Interviewer: The starting design is a nanobody against the bacterial putative septation protein SpoVG.

The target sequence is: MEITDVRVRKLTNTGKMRALVSVTLDDAFVVHDIKVIEGEKGLFIAMPSRKASDGIFRDIAHPINTETRNIMQKLILDSYIKSLDEPDDVVTSSKEAEKVEVLV

The nanobody sequence is: EVQLVESGGGTVQPGGSLRLSCEVSGTDSGLLSMGWDRQAPGKQRELVATIYFSGDKKYADSVKGRFAISRDKDKNTVYLEMNNLKPEDTAVYYCDVRYYGFGGWNLGRSWGQGTQVTVSS

Here is the predicted structure of the unmutated complex.
């Protein structure tokens, strides 16, 4: 399984939610509503979730092993910090899979 | 606990070249970006170049085409090749790394001690 695109939309001048993120897997499947949230101990990544009948929020999509979780988190945070270094536009990294650097 | 070891600064004449390096240790969770800031006397610190975890690179407009950033992932080391140096490049250059801490809860940023680059005739 390969993360082939990460799209970040920064949320400026708002509360704790800093960005909304979409992640594309294998150029074939996308997960929306991933959130970058500023908590009291720093930033964290929240997967899309919904409130279950027992009142508990559960993720509707999430990595199921530590290796996948760590890579996903790194790529999401990397894309978020790139967005902080750029103007307020959506940032995407889909070009990495296409050897973007080959232009003269 | 992140430790940064910078080297490669010095004095050169206009048109000369220098190569800065910065070796990073002490990150348990991992590096996201590595790069260089600089601060000239009486000026604000500015970003010079950054390489991201993805391999993407960003340069300040004033150095684009003259400076090249690269890294060695095996050694956690970032390099800045500085060519066609000009007097306005005179500054203290700081290694600038961003990383995430234990469990990814802390997005951290650390700067090195700085290395002086002086371009003068």
């Amino acid at each position: 399984m390969e993360i082939t695109d990460v799209r970040v939309r920064k949320l400026t001048n708002t509360g704790k939610m800093r960005a909304l993120v979409s992640v594309t897997l294998d150029d074939a499947f996308v997960v929306h509503d991933i959130k970058v949230i500023e908590g009291e101990k720093g930033l964290f990544i929240a997967m899309p979730s919904r409130k279950a009948s027992d009142g508990i929020f559960r993720d509707i999509a999430h990595p199921i092993n530590t290796e996948t979780r760590n890579i996903m988190q790194k790529l999401i945070l990397d894309s978020y910090i790139k967005s902080l270094d750029e103007p307020d536009d959506v940032v995407t990294s889909s070009k990495e899979a296409e050897k973007v650097e080959v232009l003269v | 606990e992140v430790q940064l070891v910078e080297s490669g600064g010095g004095t050169v004449q206009p048109g000369g070249s220098l190569r800065l390096s910065c070796e990073v240790s002490g990150t348990d969770s991992g590096l996201l970006s590595m790069g260089w800031d600089r601060q000239a006397p009486g000026k604000q610190r500015e970003l010079v170049a950054t390489i991201y975890f993805s391999g993407d690179k960003k340069y300040a407009d004033s150095v684009k085409g003259r400076f090249a950033i690269s890294r060695d992932k095996d050694k956690n080391t970032v390099y800045l090749e500085m060519n066609n140096l000009k007097p306005e490049d005179t500054a203290v250059y700081y290694c600038d790394v961003r990383y995430y801490g234990f469990g990814g809860w802390n997005l951290g940023r650390s700067w090195g001690q700085g290395t002086q680059v002086t371009v003068s005739s």

With each chain numbered sequentially, rather than by an antibody scheme, how does the binder sit?

Designer: All structures and outcomes here are computed, not measured. The binder lies mainly along a target helix. Its L32 in CDR1, F53 in CDR2 and Y100 in CDR3 together cover target K74, L75, L77, D78 and I81. Binder S54 hydrogen-bonds to target D78, while binder Y52 and R98 converge on target D85. At the tip of CDR3, binder W105 pairs its backbone with target L43, in a strand.

Interviewer: With that design as the reference, how would the binder mutations R98Y and G108L change the predicted interaction?

Designer: They would weaken it. In the reference, binder R98 rests on target I81 and forms a salt bridge with D85, while binder G108 has no stable contact. The variant cannot be placed reliably. Losing the charge pair is a plausible cause, but this comparison cannot separate the mutations.

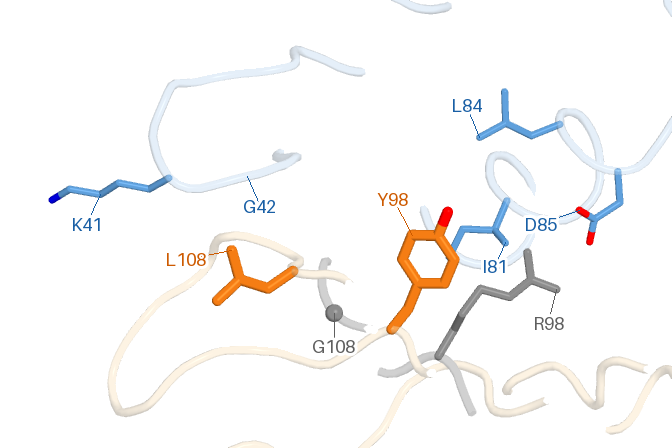
R98Y and G108L near target K41, I81 and D85, with old side chains gray, new ones orange and target residues blue. Here and below, any dashes link polar atoms that lie close in one sampled model; the text follows the consensus of the predictions, so the two can differ.

Interviewer: Does Y100F do anything to predicted binding at all?

Designer: Not really, it's about neutral, so the reference stays. The ring still lies on target L77 but trades K74 for Q73, and binder L32 loses touch with target L77. The hydroxyl appears dispensable here.

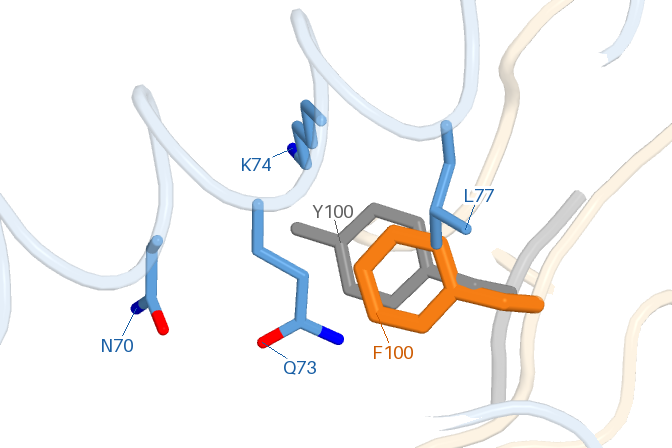
Y100F beside target N70, Q73, K74 and L77.

Interviewer: True or false: the S54G variant is predicted to bind less tightly than the reference.

Designer: True, its modelled binding is weaker. Binder S54 holds target D78 through both backbone and side-chain hydrogen bonds. Glycine removes the hydroxyl and may make CDR2 more flexible, though there is no dependable variant structure to confirm that.

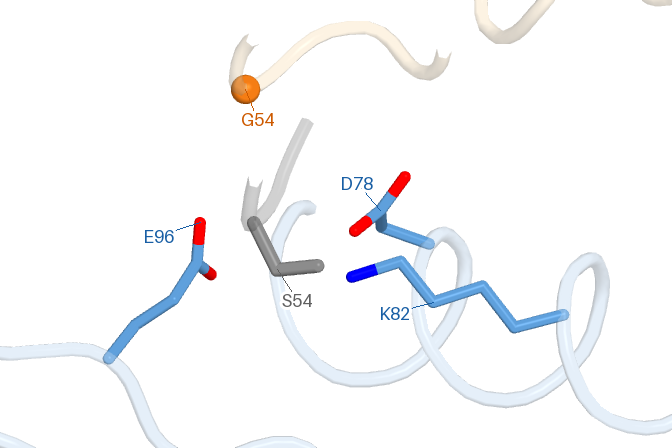
S54G with target D78 and K82.

Interviewer: In the computational model, does L32I tighten or loosen the complex?

Designer: It loosens it. Binder L32 fits against target K74, L77 and I81, and with isoleucine the binder's placement becomes uncertain. Isoleucine is similarly hydrophobic but branches closer to the backbone, so shape probably matters at this spot.

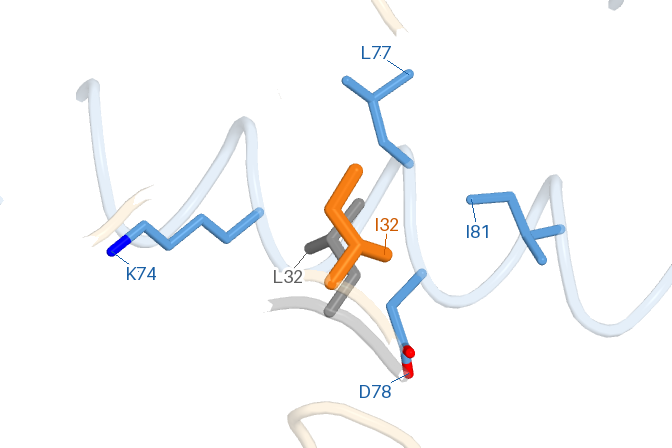
L32I among target K74, L77, D78 and I81.

Interviewer: Is predicted binding better after Y100F and G108L together, or not?

Designer: Better, yes, and this variant becomes the reference. Binder F100 lies against target Q73, K74 and L77, while binder L108 just grazes the target loop at K41 and G42.

Other contacts rearrange. Binder L107 gains a backbone hydrogen bond with target L43 and leaves I81, binder W105 moves from target F44 to R69, and the binder's framework L47 meets target D85. Since Y100F alone is neutral, G108L seems to make the difference, alone or in combination, perhaps by repositioning CDR3.

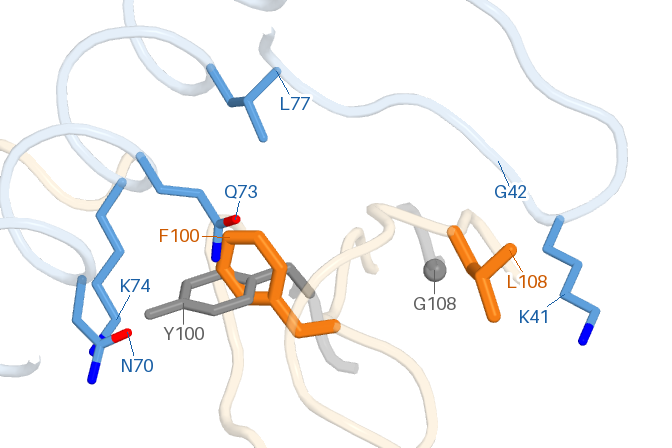
Y100F and G108L with target K41, G42, Q73, K74 and L77.

Interviewer: Is K58G, combined with the reversal F100Y, expected to weaken or strengthen binding?

Designer: To weaken it greatly, leaving no trustworthy binding arrangement. Glycine removes the salt bridge from K58, in the binder's CDR2, to target E86. Tyrosine restores a hydroxyl to the ring lying on target Q73, K74 and L77. Either could contribute.

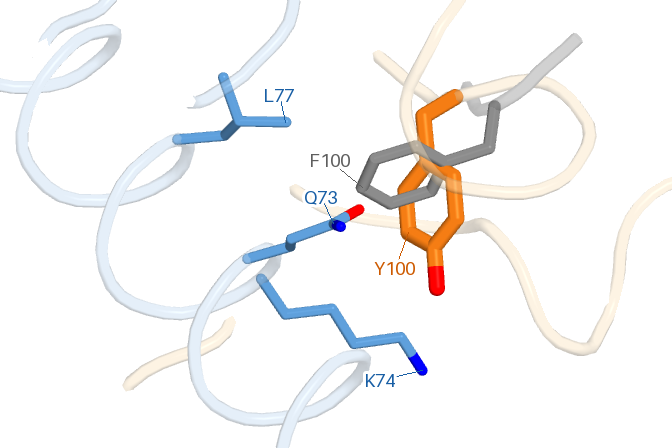
F100Y beside target Q73, K74 and L77.

Interviewer: How would Y52F change the modelled interaction?

Designer: It would weaken it. The ring stays on target I81 and K82 and reaches D78, but its hydrogen bond to D85 is gone. Target D85 also loses its salt bridge with binder R98 and its contact with binder L47. A new backbone hydrogen bond from binder S29 to target K74 doesn't compensate. The hydroxyl seems to organize several contacts around one acidic side chain.

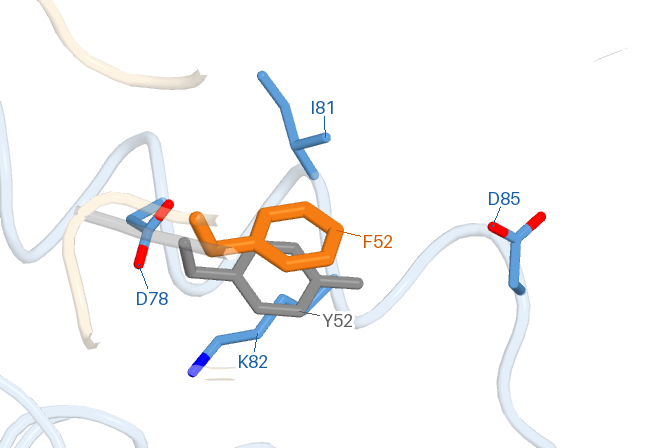
Y52F with target D78, I81, K82 and D85.

Interviewer: Does W105E do anything to computed binding?

Designer: Yes, it strengthens it, and the mutation joins the reference. Binder W105 leans against target R69, whereas glutamate forms a salt bridge with it. Nothing else visibly changes, so a direct polar bond to the arginine probably explains the gain.

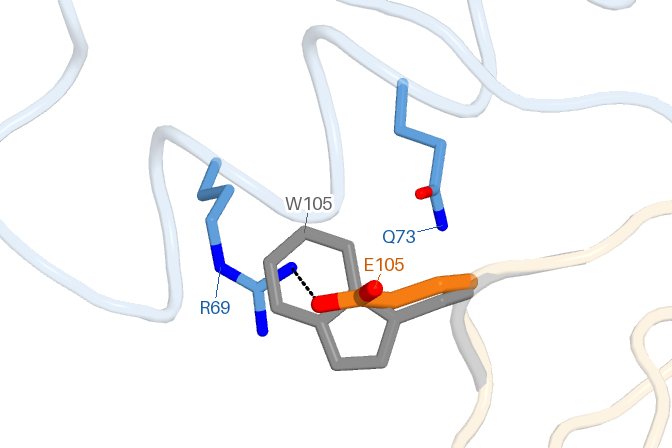
W105E near target R69 and Q73.

Interviewer: True or false: G104F is expected to bind less tightly than this reference.

Designer: True, the prediction is weaker binding. Position 104 in the binder's CDR3 keeps its backbone hydrogen bond to target Q73, and the ring adds contacts with target N70 and K74. Those don't explain the loss. Perhaps the loop prefers a backbone shape that glycine adopts more easily.

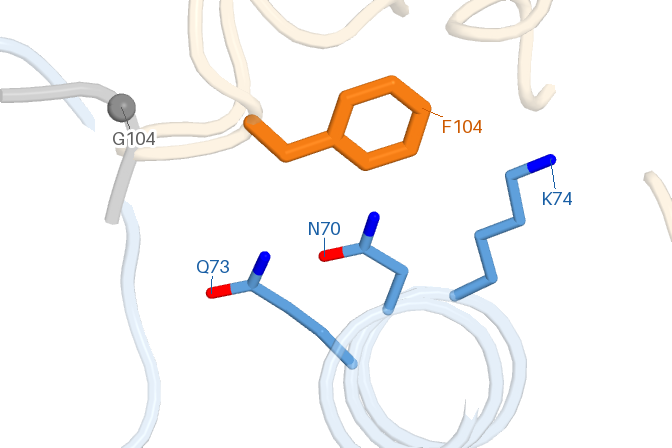
G104F beside target N70, Q73 and K74.

Interviewer: In the model, do R98Y and F102I tighten or loosen the complex?

Designer: They loosen it considerably. Binder Y98 still touches target I81 but cannot replace the salt bridge to D85. Binder position 102 has no lasting contact with either side chain. Meanwhile, binder L107 gains target I81 and binder F53 loses target I71. The lost charge may matter, as may an indirect effect of F102I on the loop.

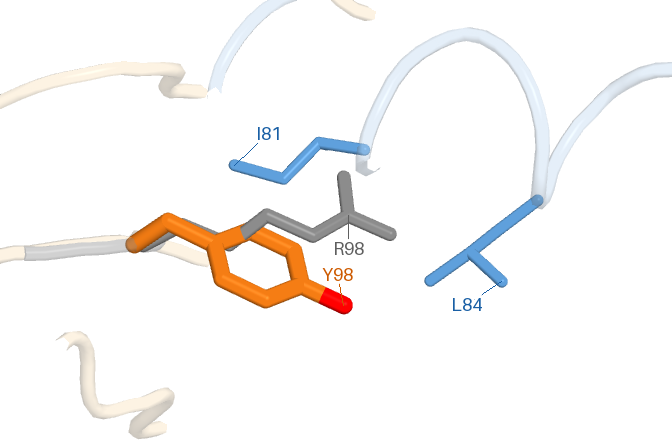
R98Y near target I81 and L84, with the old binder laid onto the new pose.

Interviewer: Is predicted binding better after R98Y alone, or not?

Designer: No, it's worse. Again the contact with target I81 survives and the bridge to D85 disappears. Binder N106 and L107 gain contacts with target G42 and I81, but binder F53 leaves target I71 and binder S54 loses a hydrogen bond to target D78. Tyrosine is thus unfavorable by itself, and the previous variant's larger loss suggests that F102I adds a cost.

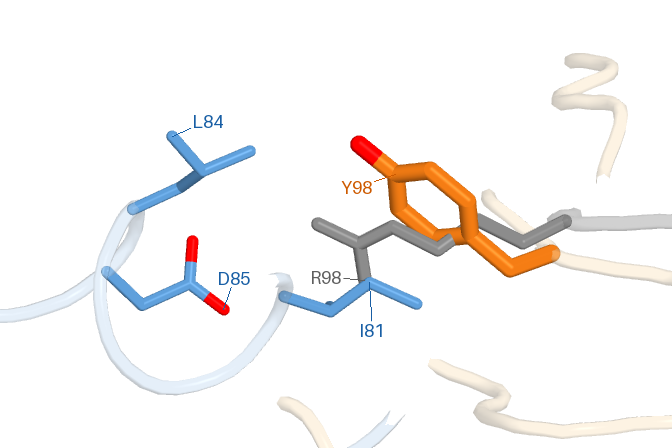
R98Y with target I81, L84 and D85.

Interviewer: Does N106D weaken or strengthen predicted binding?

Designer: It weakens it sharply. N106, in the binder's CDR3, sits against target K41 and G42, and the variant has no reliable placement. Aspartate might look suited to a lysine neighbor, but target E38 and E40 are also nearby and could repel it.

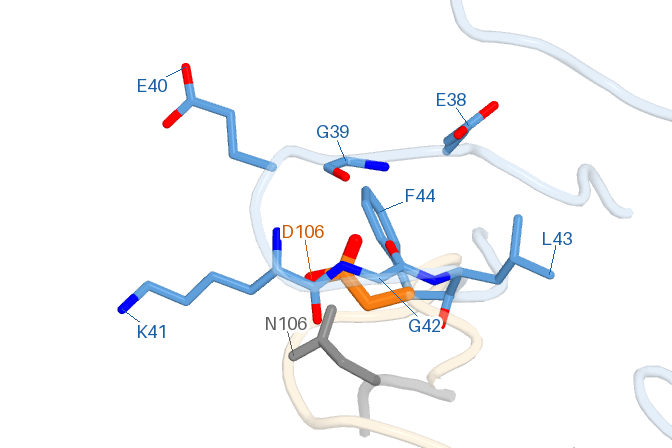
N106D laid onto the earlier design's pose, beside target residues E38 through F44.

Interviewer: How would N106S change the computed interaction?

Designer: It would weaken it. Serine keeps the contacts with target K41 and G42, yet binder F53 loses target I71 and binder S54 loses its hydrogen bond to target K82. Since a neutral replacement also costs something, charge cannot be the whole story. Asparagine's size or amide may help seat the loop.

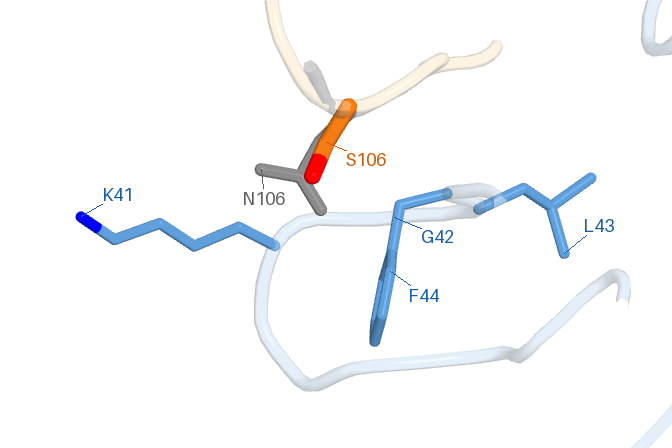
N106S beside target K41, G42, L43 and F44.

Interviewer: Does G104A have any effect on predicted binding?

Designer: Yes, it weakens it. The backbone hydrogen bond to target Q73 remains, while binder F53 slips off target I71. With both a small and a large side chain disfavored, glycine's backbone freedom looks the likelier requirement.

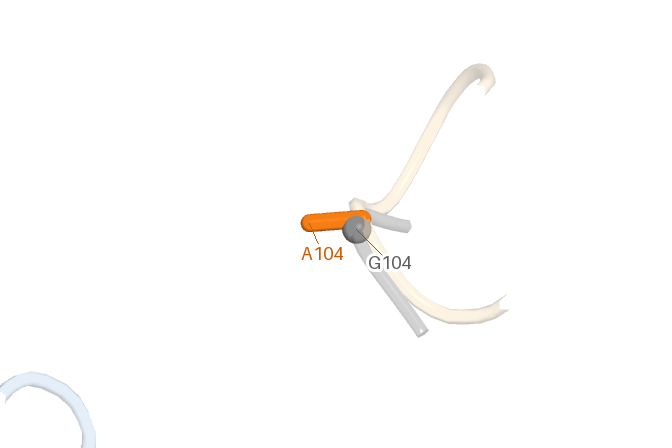
G104A, with the old binder laid onto the new pose.

Interviewer: True or false: Y52F, now on the reference carrying binder E105, is predicted to bind less tightly.

Designer: True, much less tightly in the model. The ring keeps target I81 and K82, but the binder shifts, and target D85 again loses its contacts with binder positions 47, 52 and 98. The same losses in both backgrounds support an anchoring role for the hydroxyl.

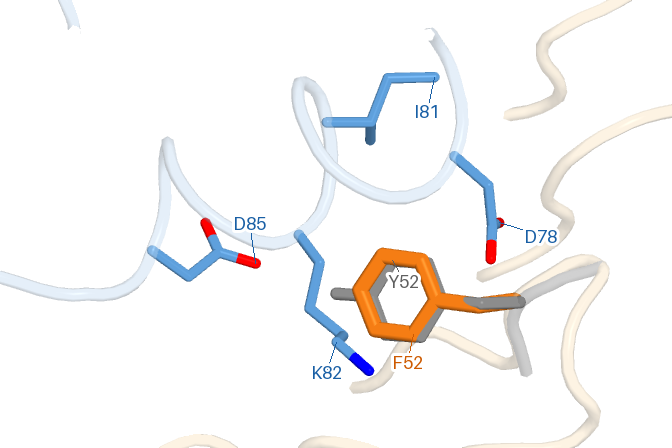
Y52F among target D78, I81, K82 and D85.

Interviewer: Do G101N and N106A tighten or loosen the modelled complex?

Designer: They loosen it greatly, and no convincing arrangement emerges. Binder G101 has no consistent target contact, though replacing it could restrict CDR3. Alanine removes the amide from binder N106, next to target K41 and G42. Their separate contributions are unknown.

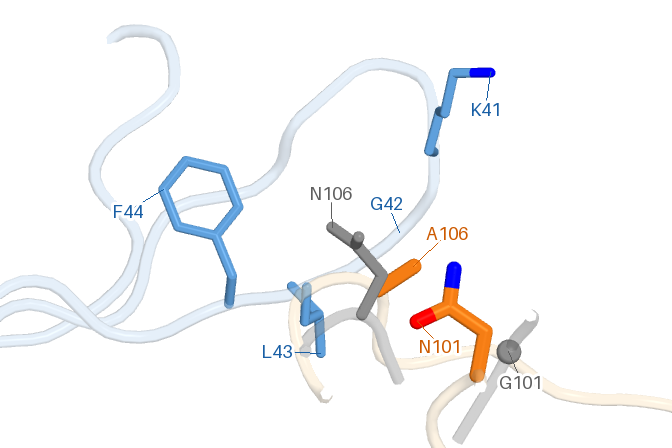
G101N and N106A laid onto the earlier design's pose, with target K41, G42, L43 and F44.

Interviewer: Is binding expected to be better after E105H, or not?

Designer: Better, yes, and this variant is the new reference. The salt bridge to target R69 gives way to a hydrogen bond plus packing against the same residue, although binder L32 loses target I81. Histidine may combine what tryptophan and glutamate offer separately: a ring to lie against arginine and a polar atom to bond with it.

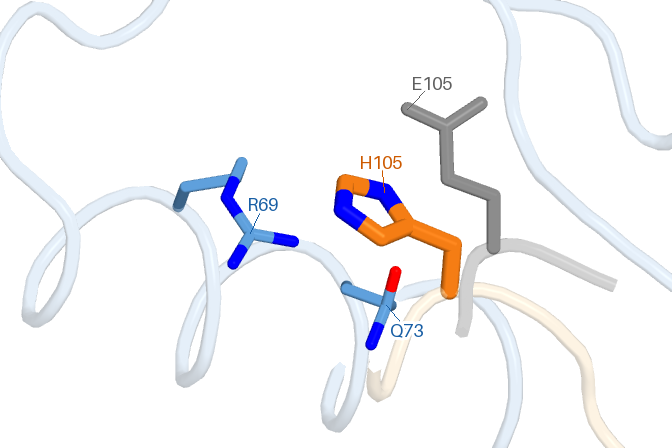
E105H near target R69 and Q73.

Interviewer: Does S54N weaken or strengthen computed binding?

Designer: It weakens it. Asparagine keeps both the backbone hydrogen bond to target D78 and the hydrogen bond to target K82, and binder L32 even regains target I81. The contacts don't account for this result.

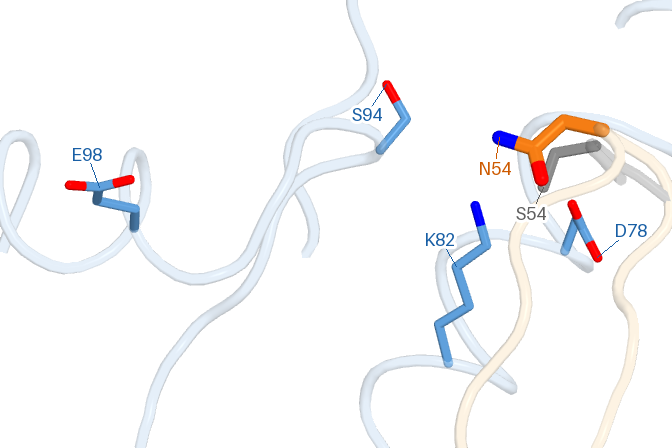
S54N with target D78 and K82.

Interviewer: How would Y52T change the predicted interaction?

Designer: It would weaken it severely. Binder Y52 spans target I81, K82 and D85. Threonine has a hydroxyl too, but lacks the ring and is probably too short to reach the aspartate. The variant's structure is too uncertain to check that.

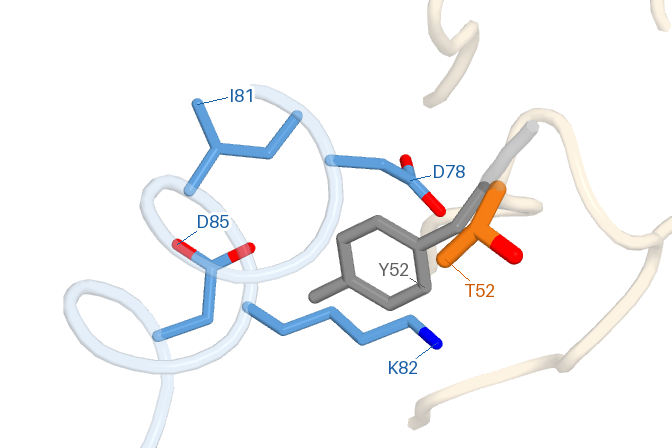
Y52T laid onto the earlier design's pose, near target D78, I81, K82 and D85.

Interviewer: Which design comes out best overall?

Designer: The one carrying Y100F, W105H and G108L. Its predicted binding is far better than the starting design's, with moderate confidence in the modelled interface. Whether it really binds is unknown.

Its sequence is: EVQLVESGGGTVQPGGSLRLSCEVSGTDSGLLSMGWDRQAPGKQRELVATIYFSGDKKYADSVKGRFAISRDKDKNTVYLEMNNLKPEDTAVYYCDVRYFGFGGHNLLRSWGQGTQVTVSS

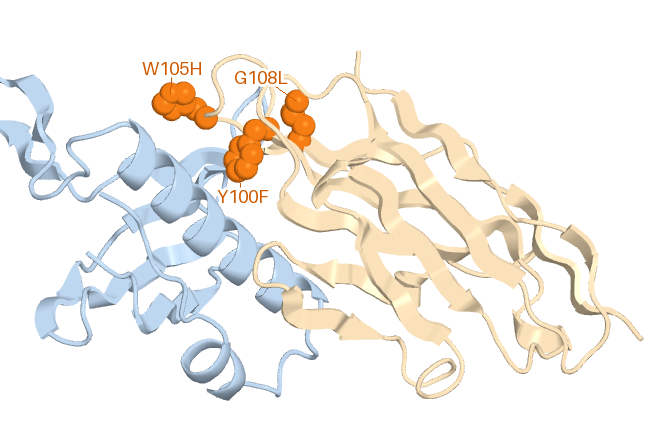
The final complex, with the target pale blue, the binder pale orange and the side chains from Y100F, W105H and G108L as orange spheres.

Interviewer: So what does this target want from a binder?

Designer: The predictions favor well-fitted hydrophobic side chains along the target helix, from binder L32, F53 and F100, with polar anchors beside them. Binder Y52 supplies both a ring for target I81 and K82 and a hydroxyl for D85. Serine suits binder position 54, facing target D78 and K82. Arginine beats tyrosine at binder position 98, although the final model shows only its packing on target I81, without the salt bridge.

Further along the binder's CDR3, they favor glycine at 104, histidine at 105 against target R69, and asparagine at 106 beside target K41. Leucine at binder position 108, alongside F100, may help binder L107 pair its backbone with target L43.

They argue against removing the binder's hydroxyl at 52, branching near the backbone at 32, adding a side chain at 104, or placing a negative charge at 106. Even conservative swaps can lower predicted binding, and extra contacts alone don't ensure a gain.